The target is YknY, a putative ATP-binding protein of a bacterial ABC transporter. The site is made largely of β-strands, with hydrophobic side chains bordered by polar and charged loops.

Target sequence: MRKGIIGFVFQSFNLIEELNVYENIELPLLYMRIPAAERKQRVKEAMNRMAISHREKHFPQQLSGGQQQRVAIARAVVANPKLILADEPTGNLDSKNGAEVMSLLTDLNSEGTTIVMVTHSQHDAGYANRIIKLFDGKVVPEVVL

The starting design is a 69-residue minibinder that meets this site with one strand, two helices and their adjoining loops: SPPLYVHFSVKNLNPGTERFDDMLRRATAFLLGIEGEITEDKTVRVIREIFGISEDEARRVVREVIAAQ

Predicted starting complex, target first:
């Protein structure tokens, strides 16, 4: 199913506040119409991998930003995507939680997942195999002085 | 504004498959949707390098995605 081959990670997590951790992670599998028994197994594996299983019944507002991003990454990987698209994945995190998120993304990449991350953080750029710097052709950011 | 960095670690993208084309179009839509900071030219450059396609192919894909919105 084409929808299951791409995972998304967002700066603001983009979790559904009315759903608990399990339910947020389960969403991609529901869209793929995966049977309930299989969904349960795959969601639990994703939660274990992201070290968030102890929060299964919690809602997003009960989680730290770092925990919310771990839930978002679990949601992104639960369908075993070939490609993850990340928009400022550490932008709302402190440095320690940011480093942990980058480590998780790096591990996914080492396992064969293509990671495309868009960020303003030069620090996070250091984790990538290849970096493309994008400038507005009409703006010279370094003059910001 | 500060420069925007696009990071990628390319793994196992297989050109010429329906799966490849789907990933390409969805990545293109994602890039074009980022806060209006990613222009057509920037998107072309990124998908050329990530997916290993020609500039002409990349521009065609970008135009197709824009037209479909």
């Amino acid at each position: 199913m084409r929808k299951g081959i791409i995972g998304f990670v967002f700066q603001s997590f983009n979790l559904i506040e009315e759903l608990n951790v399990y339910e947020n992670i389960e969403l991609p599998l529901l869209y793929m119409r995966i049977p309930a028994a299989e969904r349960k197994q795959r969601v639990k594996e994703a939660m274990n991998r992201m070290a968030i299983s102890h929060r299964e019944k919690h809602f997003p507002q009960q989680l730290s930003g770092g925990q919310q991003q771990r839930v978002a990454i679990a949601r992104a990987v639960v369908a075993n995507p070939k490609l993850i698209l990340a928009d400022e994945p550490t932008g709302n995190l402190d440095s320690k939680n940011g480093a942990e998120v980058m480590s998780l993304l790096t591990d996914l990449n080492s396992e064969g997942t293509t990671i495309v991350m868009v960020t303003h953080s030069q620090h996070d750029a250091g984790y990538a195999n290849r970096i493309i710097k994008l400038f507005d052709g009409k703006v010279v950011p370094e003059v910001v002085l | 504004s500060p420069p925007l960095y696009v990071h990628f670690s390319v793994k196992n993208l297989n050109p010429g498959t329906e799966r490849f084309d789907d990933m390409l179009r969805r990545a293109t839509a994602f890039l074009l949707g980022i806060e209006g900071e990613i222009t057509e030219d920037k998107t072309v450059r990124v998908i050329r390098e990530i997916f290993g396609i020609s500039e002409d192919e990349a521009r065609r894909v970008v135009r197709e995605v824009i037209a479909a919105q």

Every structure and binding outcome described here is a computed prediction, with no measured affinity behind it. Each variant is built on and compared with the best design so far, called the reference, and mutations always refer to the binder.

K11N changes a lysine in the loop after the binder's strand, where it lies against target G112 and makes a backbone hydrogen bond to T114. Predicted binding is about the same, so the starting design remains the reference. The asparagine only grazes T114, which suggests that the lysine's contacts are dispensable in this setting.

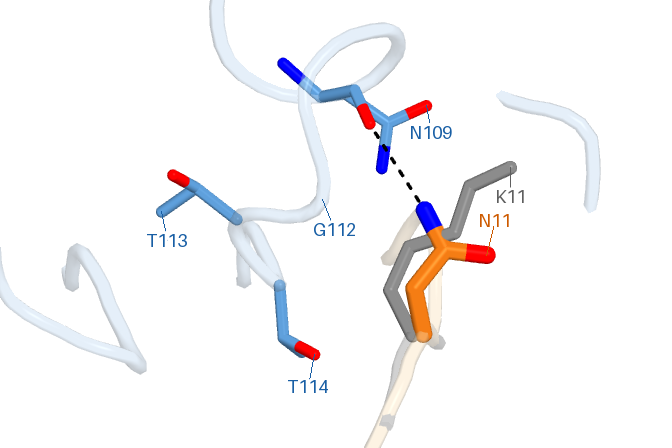
K11N beside target N109, G112, T113 and T114, with the old side chain in gray, the new one in orange and target residues in blue. The close-ups each come from a single predicted structure, whose polar contacts are dashed; only those that persist from model to model count as bonds in the text.

F51I replaces a phenylalanine in the binder's second helix that has only glancing contact with target L83. This mutation is predicted to impair binding, and the variant cannot be placed reliably on the target. So slight a contact does not explain the loss; the ring may instead support the binder's own fold.

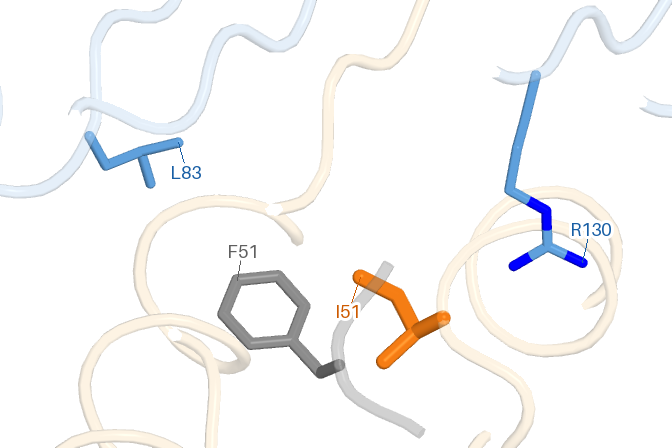
F51I, shown with target L83 and R130.

L4H puts histidine into the binder's strand, where leucine lightly brushes target V118, T119, H120, I132 and K133. The change is expected to hurt. No dependable bound structure emerges, but a rigid, polar ring may be hard to fit among these neighbors.

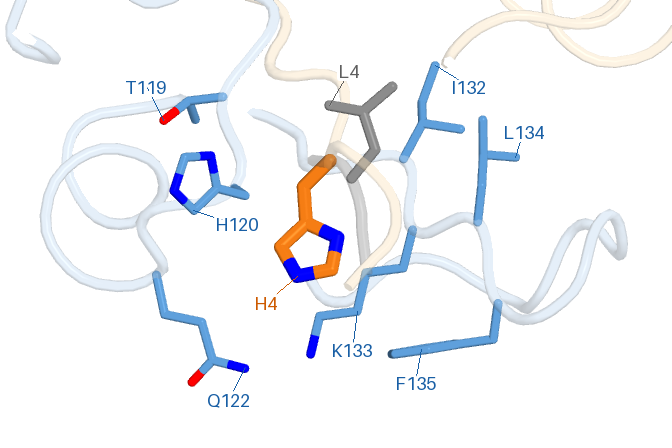
L4H among target T119, H120, Q122 and I132 through F135.

K42A shortens a lysine in the second helix that rests against target L134. It is predicted to improve binding greatly, and the variant becomes the reference. Alanine keeps the L134 contact, while nearby binder T39 now meets target G137 and hydrogen bonds to its backbone. Elsewhere, binder N12 loses a hydrogen bond to target G112, binder R19 leaves target K82, and binder R45 approaches the similarly charged target R130. A plausible reading is that a small, helix-favoring residue suits the hydrophobic L134 and lets the adjoining binder loop settle onto the target.

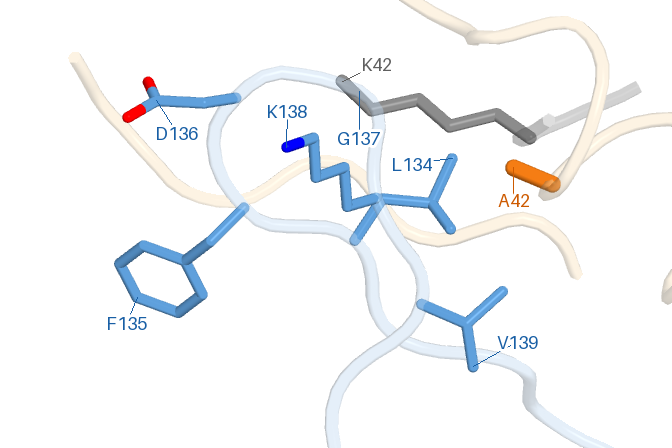
K42A and the target segment from L134 to V139.

A27I enlarges an alanine in the first helix that sits against target L85. The prediction is impaired binding, so alanine stays. Isoleucine touches target L83 and V116 instead, and along the same helix, binder R19, M23 and F30 lose their contacts with target I5, I6 and F8, respectively. The branched side chain probably shifts the helix, at a cost that new hydrogen bonds to the backbone of target G4 do not repay.

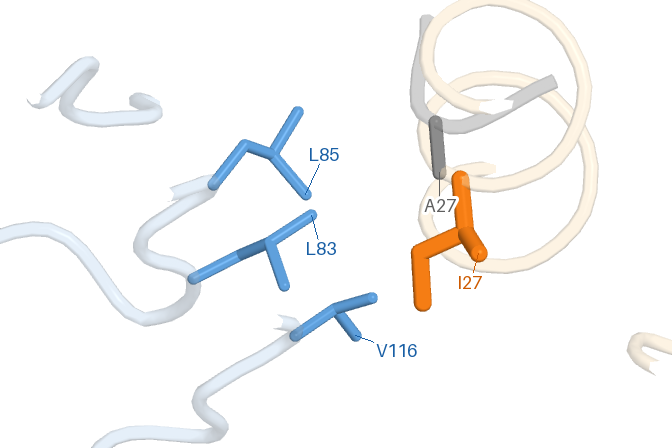
A27I with target L83, L85 and V116.

H7D/E37W alters two separate parts of the binder. H7, in the strand, pairs its backbone with target M117 and contacts M117, A125, A128 and I131, while E37, in a loop, hydrogen bonds to target H120. Together the mutations are expected to hurt badly, and neither is kept. The bound arrangement is too uncertain to interpret. Aspartate may bring a charge into nonpolar surroundings, and tryptophan may forfeit the H120 bond, but their effects cannot be separated.

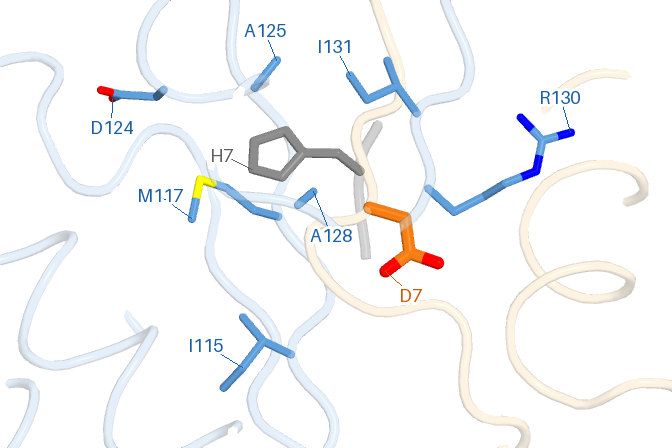
H7D, with the variant laid onto the earlier design's pose, near target M117, D124, A125, A128 and I131.

R19E/D22E changes two residues in the first helix, where R19 leans on target I5 and D22 just reaches target R2 and I6. A large improvement in binding is predicted, and both mutations join K42A in the reference. E19 still contacts I5, and E22 skims target M1 and I6. Farther away, binder H7 gains contact with target T119 and a backbone hydrogen bond to Y127, and binder S9 gains a hydrogen bond to target N109. Swapping a positive charge for a negative one plausibly suits a patch bearing target R2 and K82, although the local contacts reveal little and neither mutation can be credited alone.

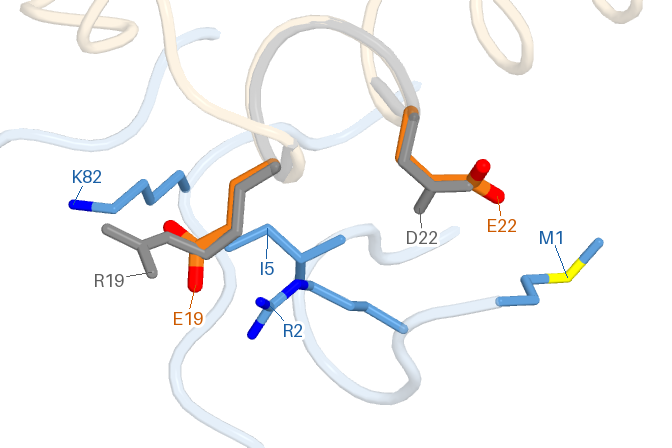
R19E/D22E alongside target M1, R2, I5 and K82.

L4A trims the strand leucine, which in this reference nestles against target V118, T119, H120 and L134 and pairs its backbone with L134. This is expected to hurt. Alanine makes only faint contact with T119, K133 and L134, the backbone bond disappears, and the binder's first three residues lose contacts too. The end of the strand seems to loosen when this side chain offers little to hold it in place.

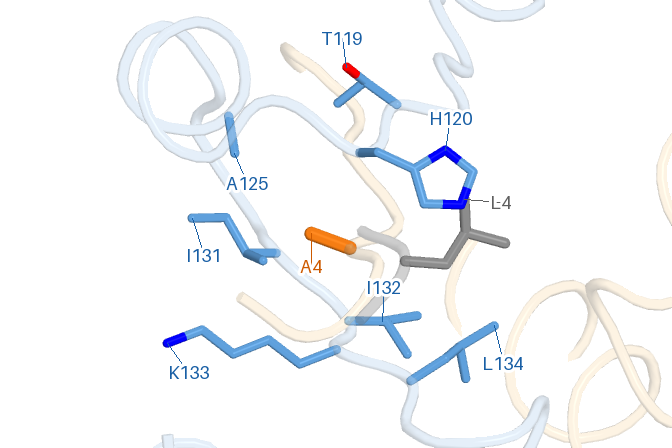
L4A with target T119, H120, A125 and I131 through L134.

K11E reverses the charge of the loop lysine, which now contacts target N109, G112, T113 and T114 and retains its backbone hydrogen bond to T114. The reversal is predicted to impair binding. Glutamate finds no lasting partner on the target, and contacts at the binder's N-terminus rearrange. Since asparagine is tolerated here in the starting design, the trouble may lie in adding a negative charge more than in losing the lysine.

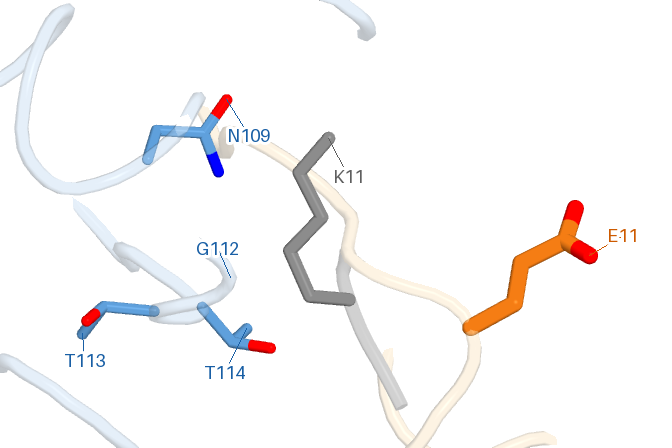
K11E next to target N109, G112, T113 and T114.

E22M puts a flexible, nonpolar side chain in place of a glutamate that is only marginally in touch with target M1 and I6. Expected binding hardly moves, and E22 is retained. Methionine lies against target R2 and I5, and binder F30 picks up target V118. Added contacts therefore need not translate into better predicted binding.

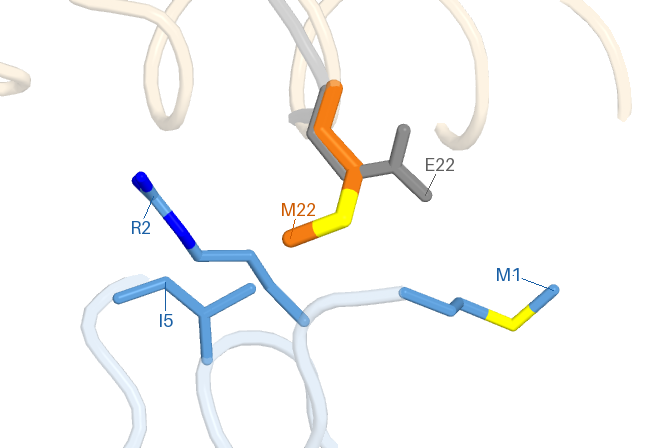
E22M near target M1, R2 and I5.

H7A removes the ring of the strand histidine. Besides pairing its backbone with target M117, H7 touches M117, T119, D124, A125, Y127, A128 and I131 and hydrogen bonds to Y127. The mutation is expected to help, and it is carried into the new reference. Alanine preserves the backbone pairing and the A125 contact. Binder Y5 gains contacts with target T119 and A125, while binder S9 trades a hydrogen bond to target N109 for one to the backbone of N129. For all its contacts, the histidine may have been crowding the strand and keeping its neighbors from fitting closely.

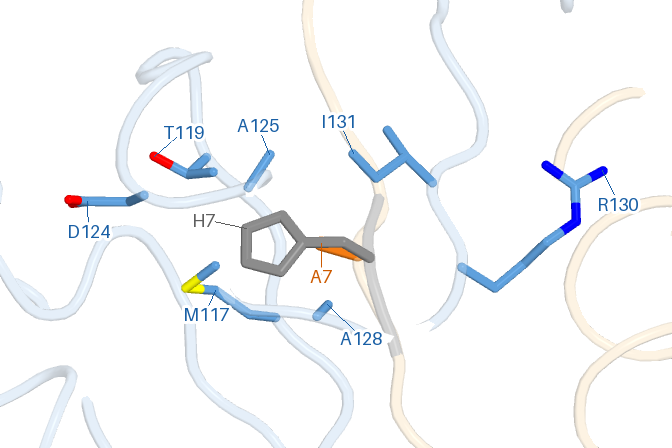
H7A amid target M117, T119, D124, A125, A128, R130 and I131.

E19D shortens by one carbon a glutamate that now rests on target R2 and I5 and forms salt bridges with R2 and K82. The predicted effect is neutral, leaving the reference as it is. Aspartate keeps the I5 contact and the K82 salt bridge but no longer reaches R2. Either acid appears adequate for this basic patch.

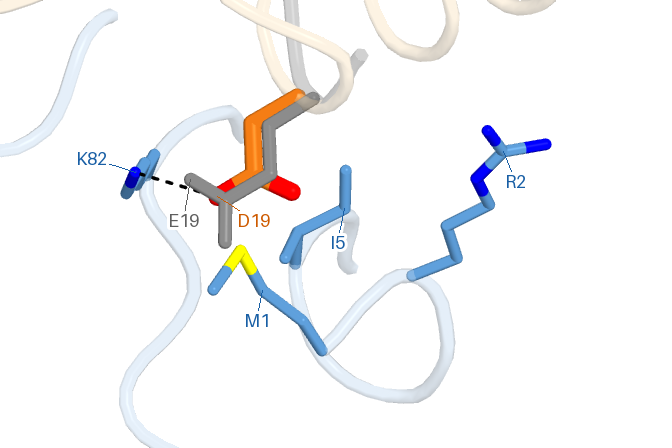
E19D with target M1, R2, I5 and K82.

L4S introduces a small polar residue where leucine contacts target V118, T119, H120 and L134 and shares a backbone hydrogen bond with L134. It is expected neither to help nor to hurt, so leucine stays. Serine preserves the backbone bond and adds a hydrogen bond to H120, though some contacts elsewhere are lost, including the bond from binder Y5 to target Q122. The hydroxyl may compensate for lost packing in a way that alanine cannot, without the bulk of histidine. That comparison is tentative, because the three mutations are made on different references.

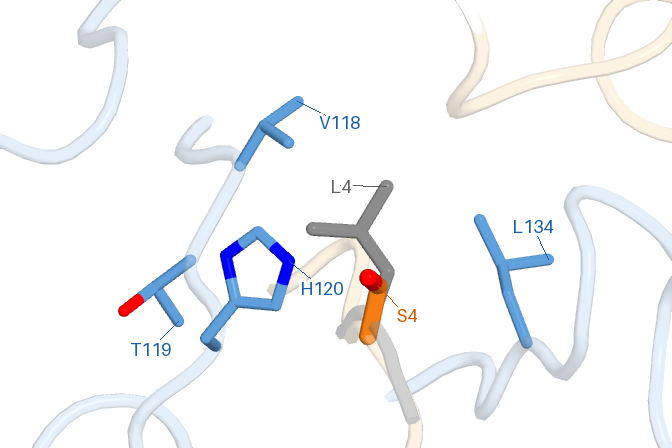
L4S beside target V118, T119, H120 and L134.

F30I replaces an aromatic ring in the first helix that spans target F8, L85, A86, D87 and V118. Binding is predicted to suffer. Of those partners, isoleucine reaches only F8 and L85. Binder E19 also loses its salt bridge to target K82, and binder M23 and I38 part from target L83 and V118, respectively. The broad ring apparently covers this surface in a way that a shorter, branched hydrophobic group cannot.

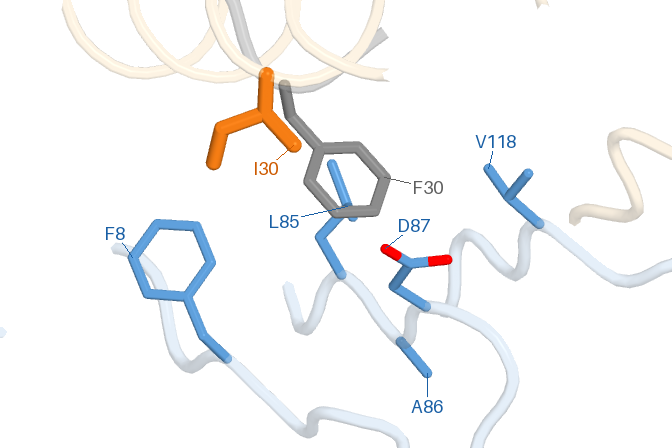
F30I with target F8, L85, A86, D87 and V118.

S1F places a large ring at the binder's N-terminus, where serine hydrogen bonds to target D136. No appreciable change in binding is predicted, and the mutation is not adopted. Phenylalanine gives up the bond and merely brushes target F135 and D136, suggesting that this terminal side chain contributes little.

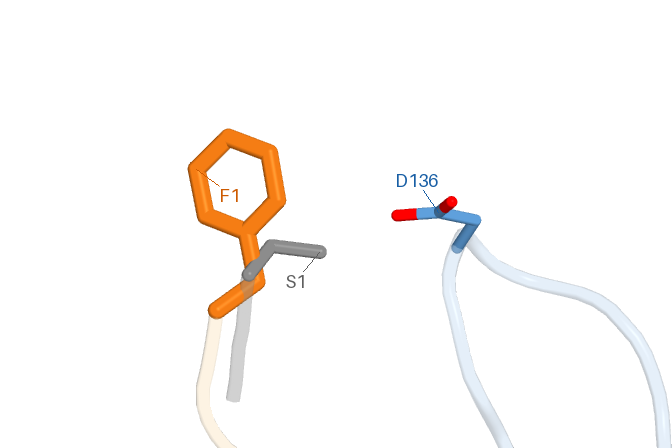
S1F and target D136.

F8Y adds a hydroxyl to the binder's strand phenylalanine, which lies against target V116, R130 and I132 and pairs its backbone with N129 and R130. The variant is expected to bind about as well as the reference, which keeps F8. Tyrosine makes the same contacts, so the shared ring and backbone probably do the work. Elsewhere, binder E49 loses its salt bridge with target R130 and binder A42 its contact with target L134, perhaps offset by binder R45 moving away from the positive R130.

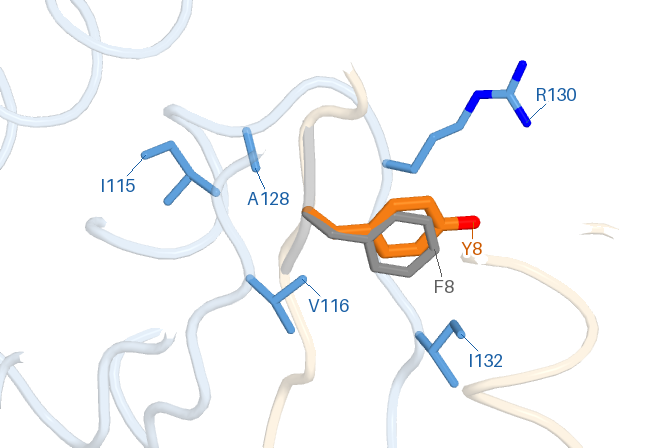
F8Y among target I115, V116, A128, R130 and I132.

The best design overall carries H7A/R19E/D22E/K42A. It is predicted to bind far better than the starting design, and its interface is modelled with confidence.

Final sequence: SPPLYVAFSVKNLNPGTEEFDEMLRRATAFLLGIEGEITEDATVRVIREIFGISEDEARRVVREVIAAQ

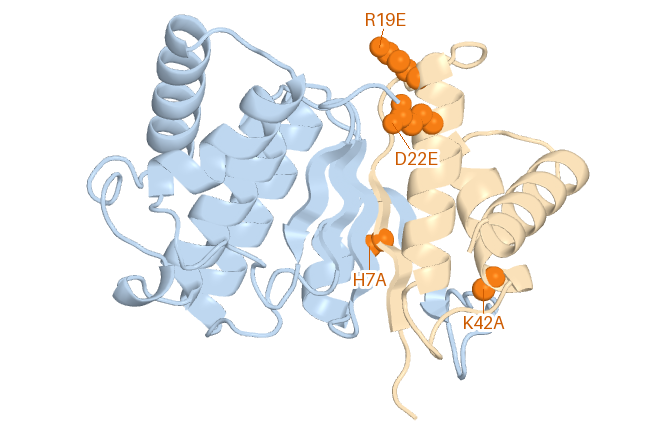
The whole final complex, with the target in pale blue, the binder in pale orange and the side chains that differ from the start as orange spheres.

The predictions favor a binder whose strand, from positions 4 to 9, forms backbone hydrogen bonds with two target segments, I115 to T119 and N129 to L134. Along that strand, position 4 does best with leucine for packing or serine for a hydrogen bond to target H120, and position 7 prefers a small alanine to histidine. Binder Y5 makes broad contact with the target, and position 8 accepts either phenylalanine or tyrosine.

In the first helix, the favored arrangement is an aromatic ring at position 30 over target F8, L85 and V118, a small residue at 27, and an acid at 19 facing target R2 and K82. The benefit of that acid is seen only together with D22E, and position 22 takes methionine about as well as glutamate. In the second helix, alanine is favored at 42 beside target L134, and F51 is worth keeping despite its scant contact with the target.

The predictions argue against histidine or alanine at binder position 4, glutamate at 11, isoleucine at 27, 30 or 51, and the H7D/E37W pair. Overall, they favor side chains sized to let the strand and helices sit closely on the target over those that simply add contacts of their own.